# Designing a minibinder for phage antitermination protein Q

The target is phage antitermination protein Q from Hahella, possibly a single domain of it.

Target sequence: MTDSILLDVTRDWLVRYGRWVRAGGVLPRFERVETCLDDYDGSELLTDDQALIVDKALALLSRVQPFEGKAIKWAYIDRREIRVIARDLGRSYGAARELLRMGECIMSGLLQPHLPTHLLVDRVRNGR

Starting binder: MRRSNLRFLRRMQRAIRKYKRRYDEALRSEGGDPELVELYRAAYIALVRHYRSYRDEAEREAA

Structure prediction before any mutation:
């Protein structure tokens, strides 16, 4: 129902994916599952299966839309600010922001079949 | 509606047209990577949906 919720969940998965990558999750060649034990308060981390879904989707995005893929990687894995991404791409701040938004929209489509949006759509809580 | 919203909406429309064209070309060529064909379709659907939602929200703010 709400596409803003889908986009919010997609961004959350991208943040958690970046954390998983930085913790050594999907290492080239011979990786063992490194524990993704952050100092987190126990919030859900992506499982290895979920992270590999994101990784594959991001690889496909990067093949078709290289600038959007690069922007996503820099924003969520390297945690570069949009200003830095713009400078590194040789583009304006607004153009870099639009690349990131576009990448997020496309990623939401690629990830949607793996998200439980069907189960999530009807939990409306008003009042409090 | 504000100018930045209009610019982004136009950018989404261009992306939607691009993915539709790429999908049509892949169907016609018959040699494309099937995973890419599915990517084009999924991205097209997501972009159309987000375009509509974003447009409706942007119009509501302008009213």
């Amino acid at each position: 129902m709400t596409d803003s919720i889908l986009l919010d969940v997609t961004r959350d998965w991208l943040v958690r994916y970046g954390r998983w990558v930085r913790a050594g999750g999907v290492l080239p060649r011979f990786e063992r599952v490194e524990t993704c034990l952050d100092d987190y308060d126990g919030s859900e981390l992506l499982t290895d299966d979920q992270a590999l879904i994101v990784d594959k989707a991001l690889a496909l995005l990067s093949r078709v839309q290289p600038f959007e893929g690069k922007a996503i990687k820099w924003a969520y894995i390297d945690r570069r600010e949009i200003r830095v991404i713009a400078r590194d791409l040789g583009r304006s701040y607004g153009a870099a922001r639009e690349l990131l938004r576009m990448g997020e929209c496309i990623m939401s489509g690629l990830l949607q079949p793996h998200l439980p949006t069907h189960l999530l759509v009807d939990r409306v809580r008003n009042g409090r | 509606m504000r100018r930045s919203n209009l610019r982004f909406l136009r950018r989404m429309q261009r992306a939607i047209r691009k993915y539709k064209r790429r999908y049509d070309e892949a169907l016609r060529s018959e040699g494309g990577d099937p995973e890419l064909v599915e990517l084009y379709r999924a991205a097209y659907i997501a972009l159309v949906r987000h375009y509509r939602s974003y447009r409706d929200e942007a119009e509501r703010e302008a009213a």

Every structure and binding outcome here comes from computation, not measurement.

## Phe8Asn + Tyr19Ser + His50Asn

Does predicted binding go up, go down or stay flat?

Result: Down, sharply. In the starting binder, our first template, Phe8 lies against target Glu98 and Arg101, Tyr19 against Val64, Gln65 and Ile106, and His50 against Asp3, Leu7 and Cys105. With smaller polar groups replacing these rings, the variant has no reliable placement. Lost surface coverage is a likely cause.

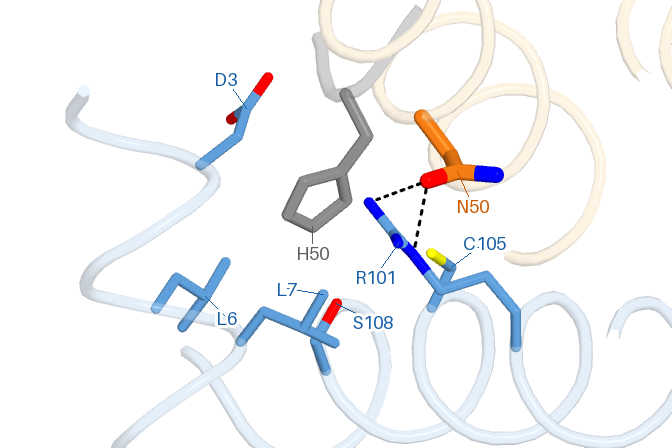
His50Asn near target Asp3, Leu7, Cys105 and Ser108, with the old side chain gray, the new one orange and target residues blue. Here and below, any dashes link polar atoms that lie close in one sampled model; the discussion ignores those that don't recur across predictions.

## Tyr40Lys + Ser53Ala

How would these mutations change the modelled interaction?

Result: They would weaken it. In the template's second helix, Tyr40 touches target Val64 and Ser53 touches Asp3. The variant's position is too uncertain to read contacts from, though a charged lysine is plausibly a poor partner for valine.

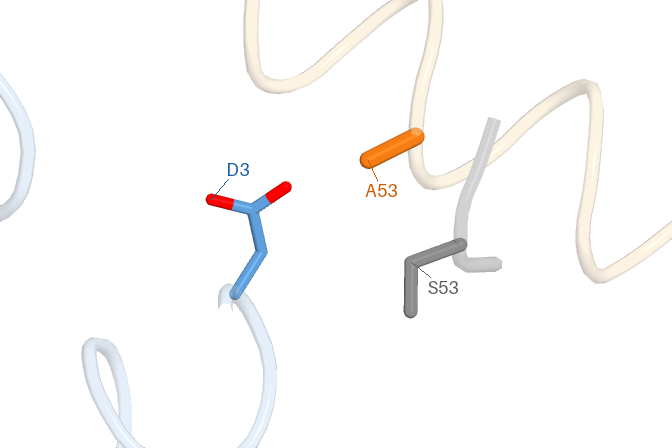
Ser53Ala beside target Asp3.

## Arg11Lys + Ala43Leu

Would you expect a better binder from this variant?

Result: No, a worse one is predicted. Binder Lys11 keeps the salt bridge to target Glu98 but gives up arginine's contact with Met102. Leu43 presses against target Ile106, which alanine only grazed, while binder Ala15 and Leu47 lose their contacts. The bulkier leucine may hold its neighbors off the surface.

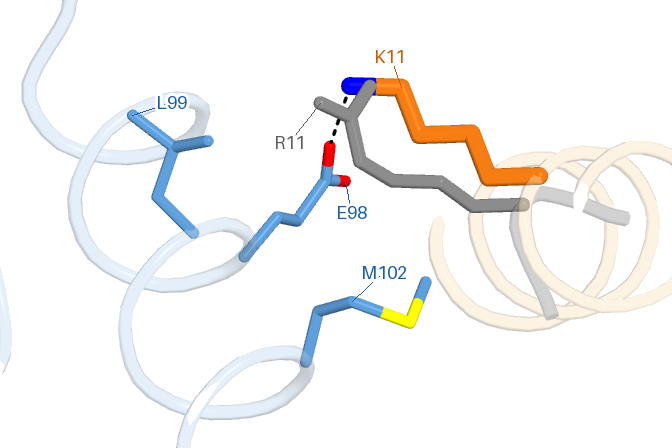
Arg11Lys near target Glu98, Leu99 and Met102.

## Lys18Phe + Tyr40Phe

Is predicted binding up, down or flat?

Result: Up, by a lot. In the binder's first helix, Lys18 hardly reached target Gln65, whereas Phe18 rests on Val64. Phe40 touches Val64 more lightly than tyrosine did, and binder Glu35 gains contact with Leu60. More nonpolar surroundings may suit the valine, though neither mutation can be credited alone. This variant becomes the template.

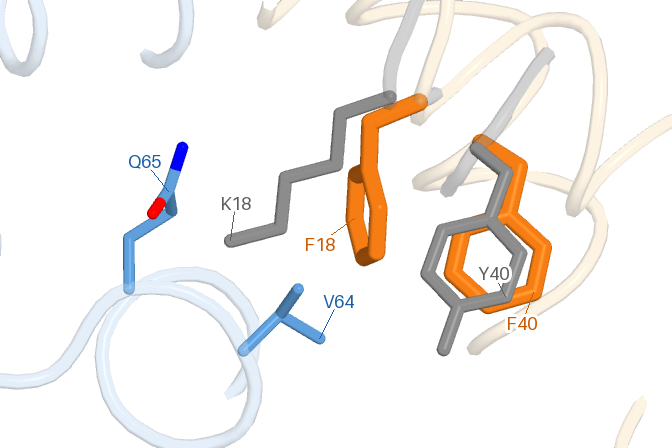
Lys18Phe and Tyr40Phe near target Val64 and Gln65.

## Ala42Ile + Ala43Ile + Leu47Glu

What would these mutations do to the predicted interaction?

Result: They would weaken it. Binder Ile42 keeps alanine's contacts with target Gly109 and Leu110, Ile43 reaches beyond Ile106 to Val64 and Gln65, and Glu47 leaves Ile106 for Met102. The binder shifts, and its Arg7 and Arg11 lose their salt bridges to Glu98. Added bulk, or a charge on nonpolar surface, may be displacing it.

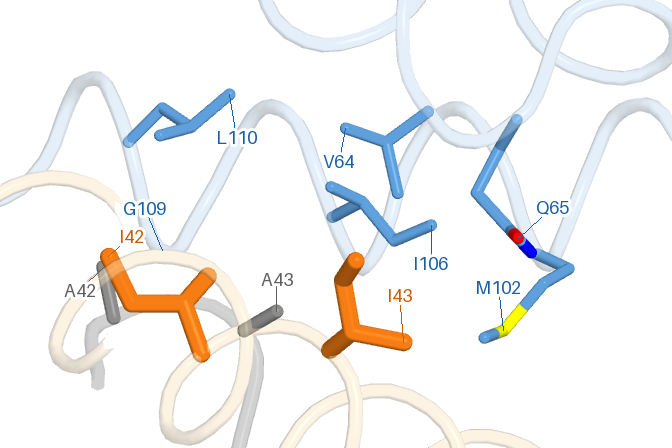
Ala42Ile and Ala43Ile near target Val64, Ile106, Gly109 and Leu110.

## Asp33Pro + Leu39Val + Ser53Pro

Is this variant predicted to be a better binder than the template?

Result: No, a much worse one. Pro33, in the binder's loop, gives up aspartate's salt bridge to target Arg63. The shorter Val39 still meets Leu60, Val64 and Leu110, but binder Phe18 and Tyr19 come off Val64. Pro53 loses a faint contact with Asp3 and, lacking a backbone hydrogen-bond donor, may distort its helix.

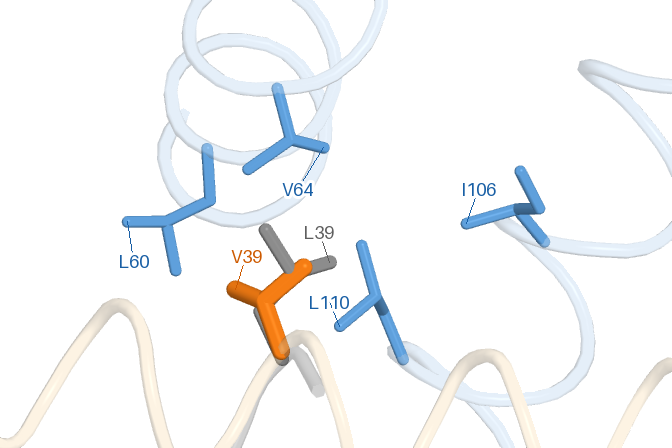
Leu39Val near target Leu60, Val64, Ile106 and Leu110.

## Arg11Asn + Leu36Met

Up, down or flat for predicted binding?

Result: Flat. Binder Asn11 replaces the salt bridge to target Glu98 with a hydrogen bond. Met36 brushes Leu60, Arg63 and Val64, where leucine sat firmly against Arg63, and binder Tyr54 gains a hydrogen bond to Arg101. These look like roughly even trades, and the template stays.

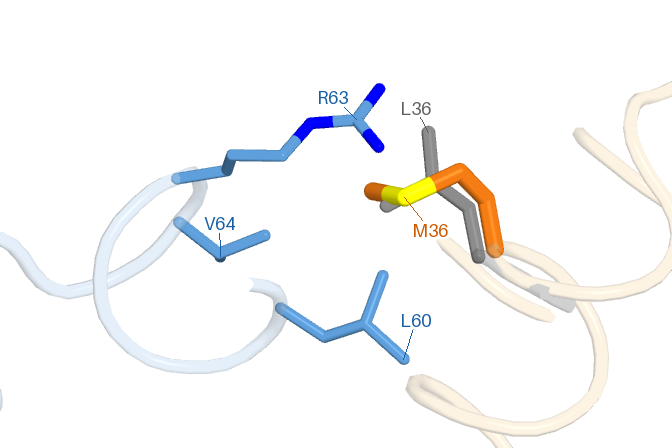
Leu36Met near target Leu60, Arg63 and Val64.

## Phe8Trp + Phe18Lys

How would the modelled interaction respond?

Result: It likely wouldn't change. Binder Trp8 covers target Glu98, Arg101 and Met102, as phenylalanine did. Lys18 trades the Val64 contact for a hydrogen bond to Gln65, while binder Phe40 settles onto Val64. The ring at position 18 thus seems dispensable, at least alongside Trp8. The template is kept.

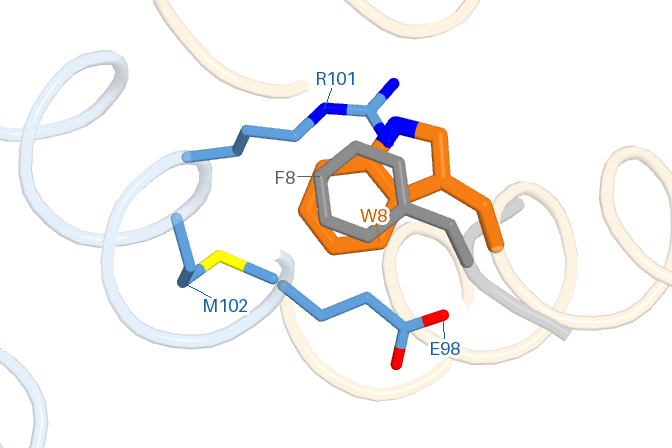
Phe8Trp beside target Glu98, Arg101 and Met102.

## Leu36Ala + Tyr54Leu

Would ordering this variant get you a better binder?

Result: No, the prediction is far worse. Binder Ala36 scarcely reaches target Arg63, which leucine leaned against. Leu54 only skims Arg101, and tyrosine had no lasting contact. Binder Phe18 and Tyr19 leave Val64, and Leu47 leaves Ile106, so shrinking these side chains may remove support for the wider interface.

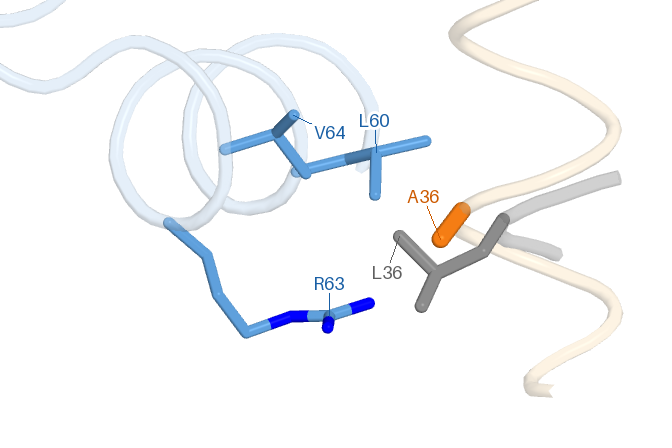
Leu36Ala near target Leu60, Arg63 and Val64.

## Phe8His + Leu36Arg

Does predicted binding rise, fall or hold?

Result: It falls steeply. Binder His8 keeps none of phenylalanine's contacts, and Arg36 moves from target Arg63 to Val64. The binder shifts, taking its Phe18 and Tyr19 off Val64. Histidine may be too small and polar for its site, and Arg63 may repel the new arginine.

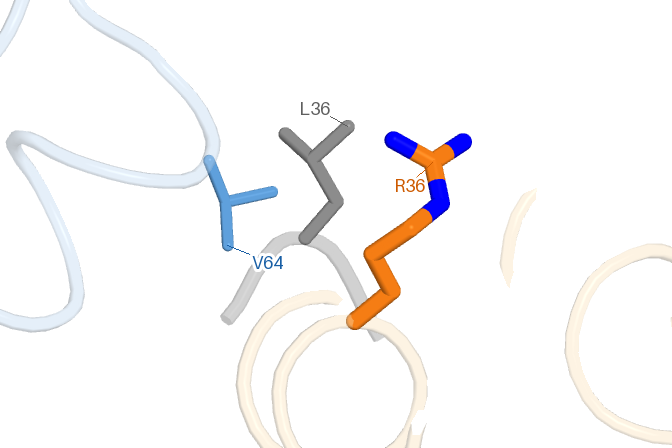
Leu36Arg beside target Val64, with the old binder overlaid on the new pose.

## Arg7Asn + Phe8Arg + Glu35Asp

How would these mutations affect the computed interaction?

Result: They would weaken it greatly. Binder Asn7 loses the salt bridge to target Glu98. Arg8 retains only the Arg101 contact, putting positive charges side by side, probably at a cost. The shorter Asp35 pairs with target Arg63 instead of Lys56.

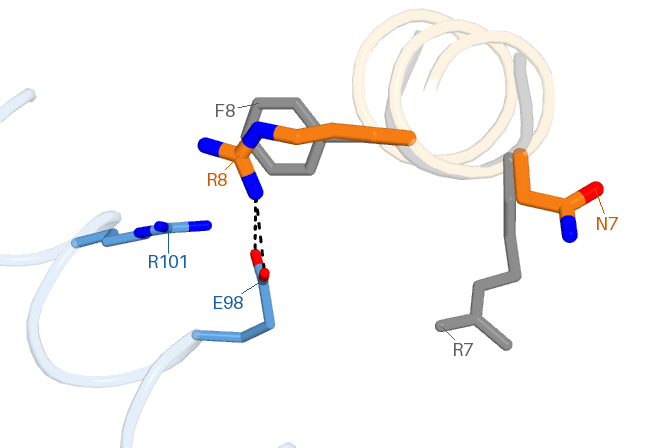
Phe8Arg and Arg7Asn near target Glu98 and Arg101, with the old binder overlaid on the new pose.

## Arg7Gln + Glu35Arg

Should you expect a better binder here?

Result: No, a far worse one is predicted. Binder Gln7 loses the salt bridge to target Glu98. Arg35 still touches Leu60 but cannot pair with Lys56 as glutamate did. With no other contact changes evident, poorer charge matching is the likely explanation.

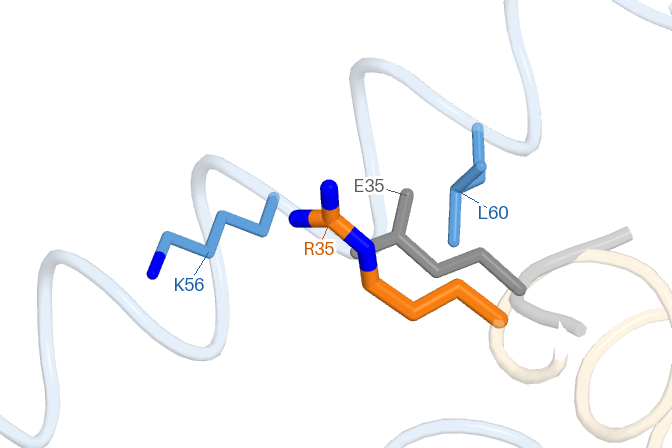
Glu35Arg near target Lys56 and Leu60.

## Ala15Gln + Leu39Met + Ser53Ala

Is modelled binding up, down or flat?

Result: Up. Binder Gln15 keeps the contact with target Met102 and adds a hydrogen bond to Gln65. Met39 holds Leu60, Val64 and Leu110 and also reaches Leu61, so a long, flexible nonpolar chain seems to suit this patch. Ala53 sits closer against Asp3, and binder Arg11 gains a salt bridge to Glu68. All three mutations enter the template.

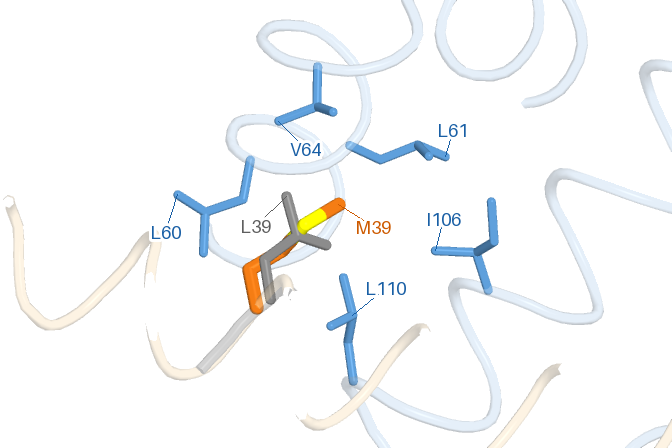
Leu39Met among target Leu60, Leu61, Val64, Ile106 and Leu110.

## Ser4His + Met39Glu

What happens to the predicted interaction with these mutations?

Result: It weakens greatly. Binder His4, like serine, only grazes target Glu98. Glu39 loses methionine's contacts with Leu61 and Val64, and the binder's salt bridges from Arg11 to Glu68 and Asp33 to Arg63 disappear. Burying a carboxylate among leucines is probably the main cost.

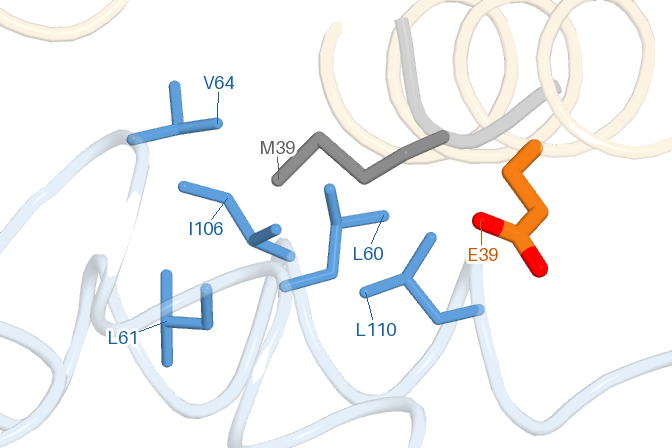
Met39Glu near target Leu60, Leu61, Val64 and Leu110.

## Phe8Gln + Phe40Glu + Ala42Leu

Do the predictions make this a better binder to order?

Result: No, a much worse one. In the template, Phe8 covers target Glu98, Arg101 and Met102, Phe40 meets Val64, and Ala42 meets Leu110. The variant finds no dependable position, so we can only suspect the polar replacements for the rings, or crowding by leucine.

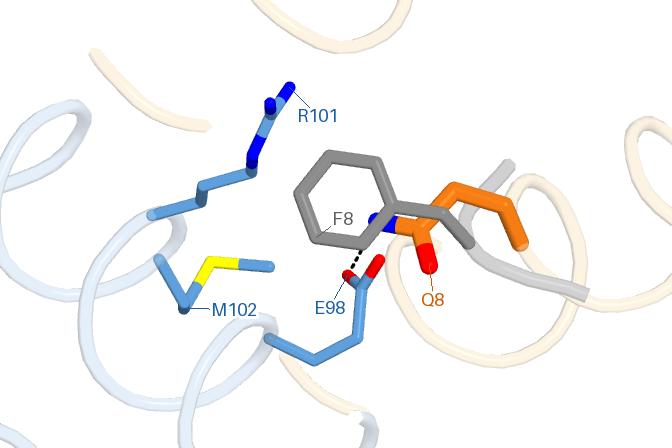
Phe8Gln near target Glu98, Arg101 and Met102.

## Phe8Leu + Phe18Leu

Up, down or flat in the prediction?

Result: Far down. Binder Leu8 only skims target Glu98, Arg101 and Met102, and Leu18 loses Val64. Both remain nonpolar, which suggests that the size and shape of a ring matter at one or both sites.

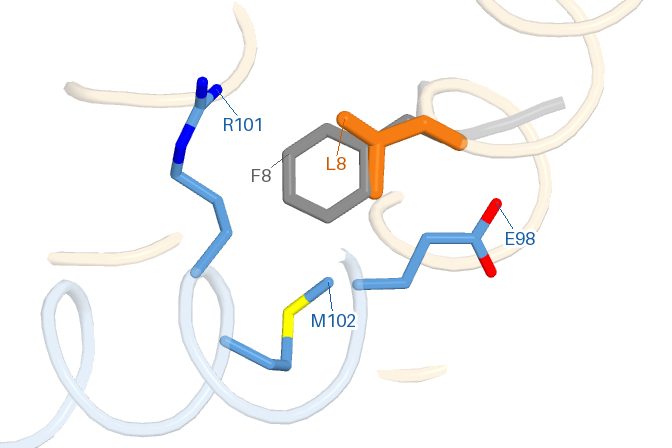
Phe8Leu near target Glu98, Arg101 and Met102.

## Tyr19Phe + Arg49Leu

How would this pair change the modelled interaction?

Result: It would strengthen it. Binder Phe19 keeps tyrosine's contacts with target Val64, Gln65 and Ile106, so the hydroxyl appears unnecessary. Leu49 lies against Asp3, which arginine hardly reached. Closer packing may help, but the contacts do not fully explain the gain. Both mutations are carried forward.

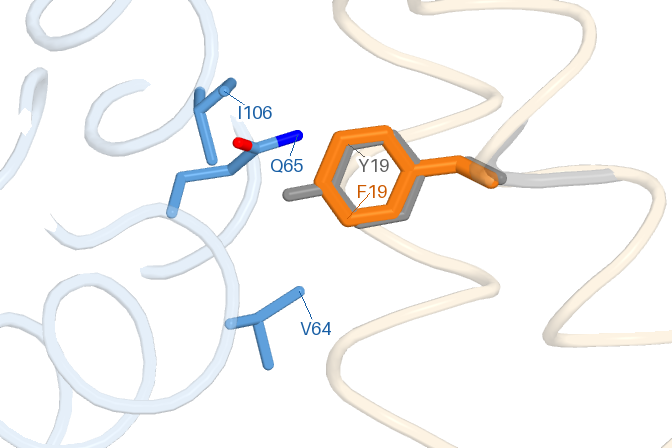
Tyr19Phe beside target Val64, Gln65 and Ile106.

## What this target wants from a binder

The best design is that last variant, Ala15Gln + Lys18Phe + Tyr19Phe + Leu39Met + Tyr40Phe + Arg49Leu + Ser53Ala. It is predicted to bind far better than the starting binder, with a confidently modelled interface.

Final binder: MRRSNLRFLRRMQRQIRFFKRRYDEALRSEGGDPELVEMFRAAYIALVLHYRAYRDEAEREAA

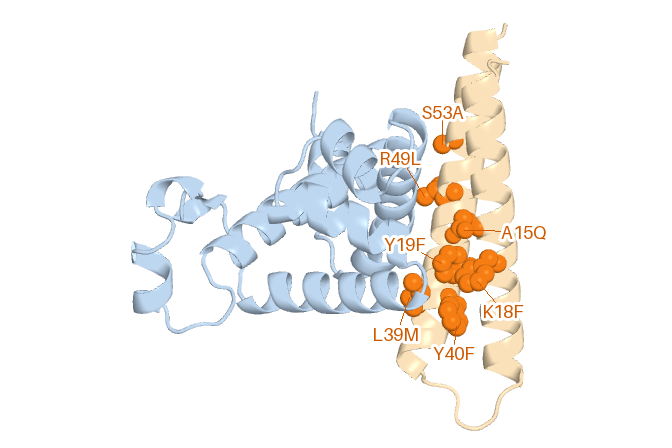
The final complex, with the target pale blue, the binder pale orange and side chains that differ from the start as orange spheres.

Because the mutations came in groups, lessons about single positions are inferences. The predictions favor nonpolar cover for target Leu60, Leu61, Val64, Ile106 and Leu110, supplied by binder Phe18, Phe19, Met39, Phe40 and Leu47. They also favor a large aromatic, phenylalanine or tryptophan, at binder position 8, over target Glu98, Arg101 and Met102.

Around this core, the favored binder has Gln15 hydrogen-bonding to target Gln65, leucine or methionine at 36 beside Arg63, and Leu49 and His50 against Asp3, with His50 also hydrogen-bonding to Ser108. Matched charges appear useful, namely binder Arg7 near target Glu98 and binder Glu35 near Lys56. Position 11 seems more tolerant.

The predictions disfavor variants with charges at binder positions 39, 40 or 47, arginine at 8, 35 or 36, smaller side chains at 8 or 36, bulk in place of Ala42 or Ala43, or proline in the second helix.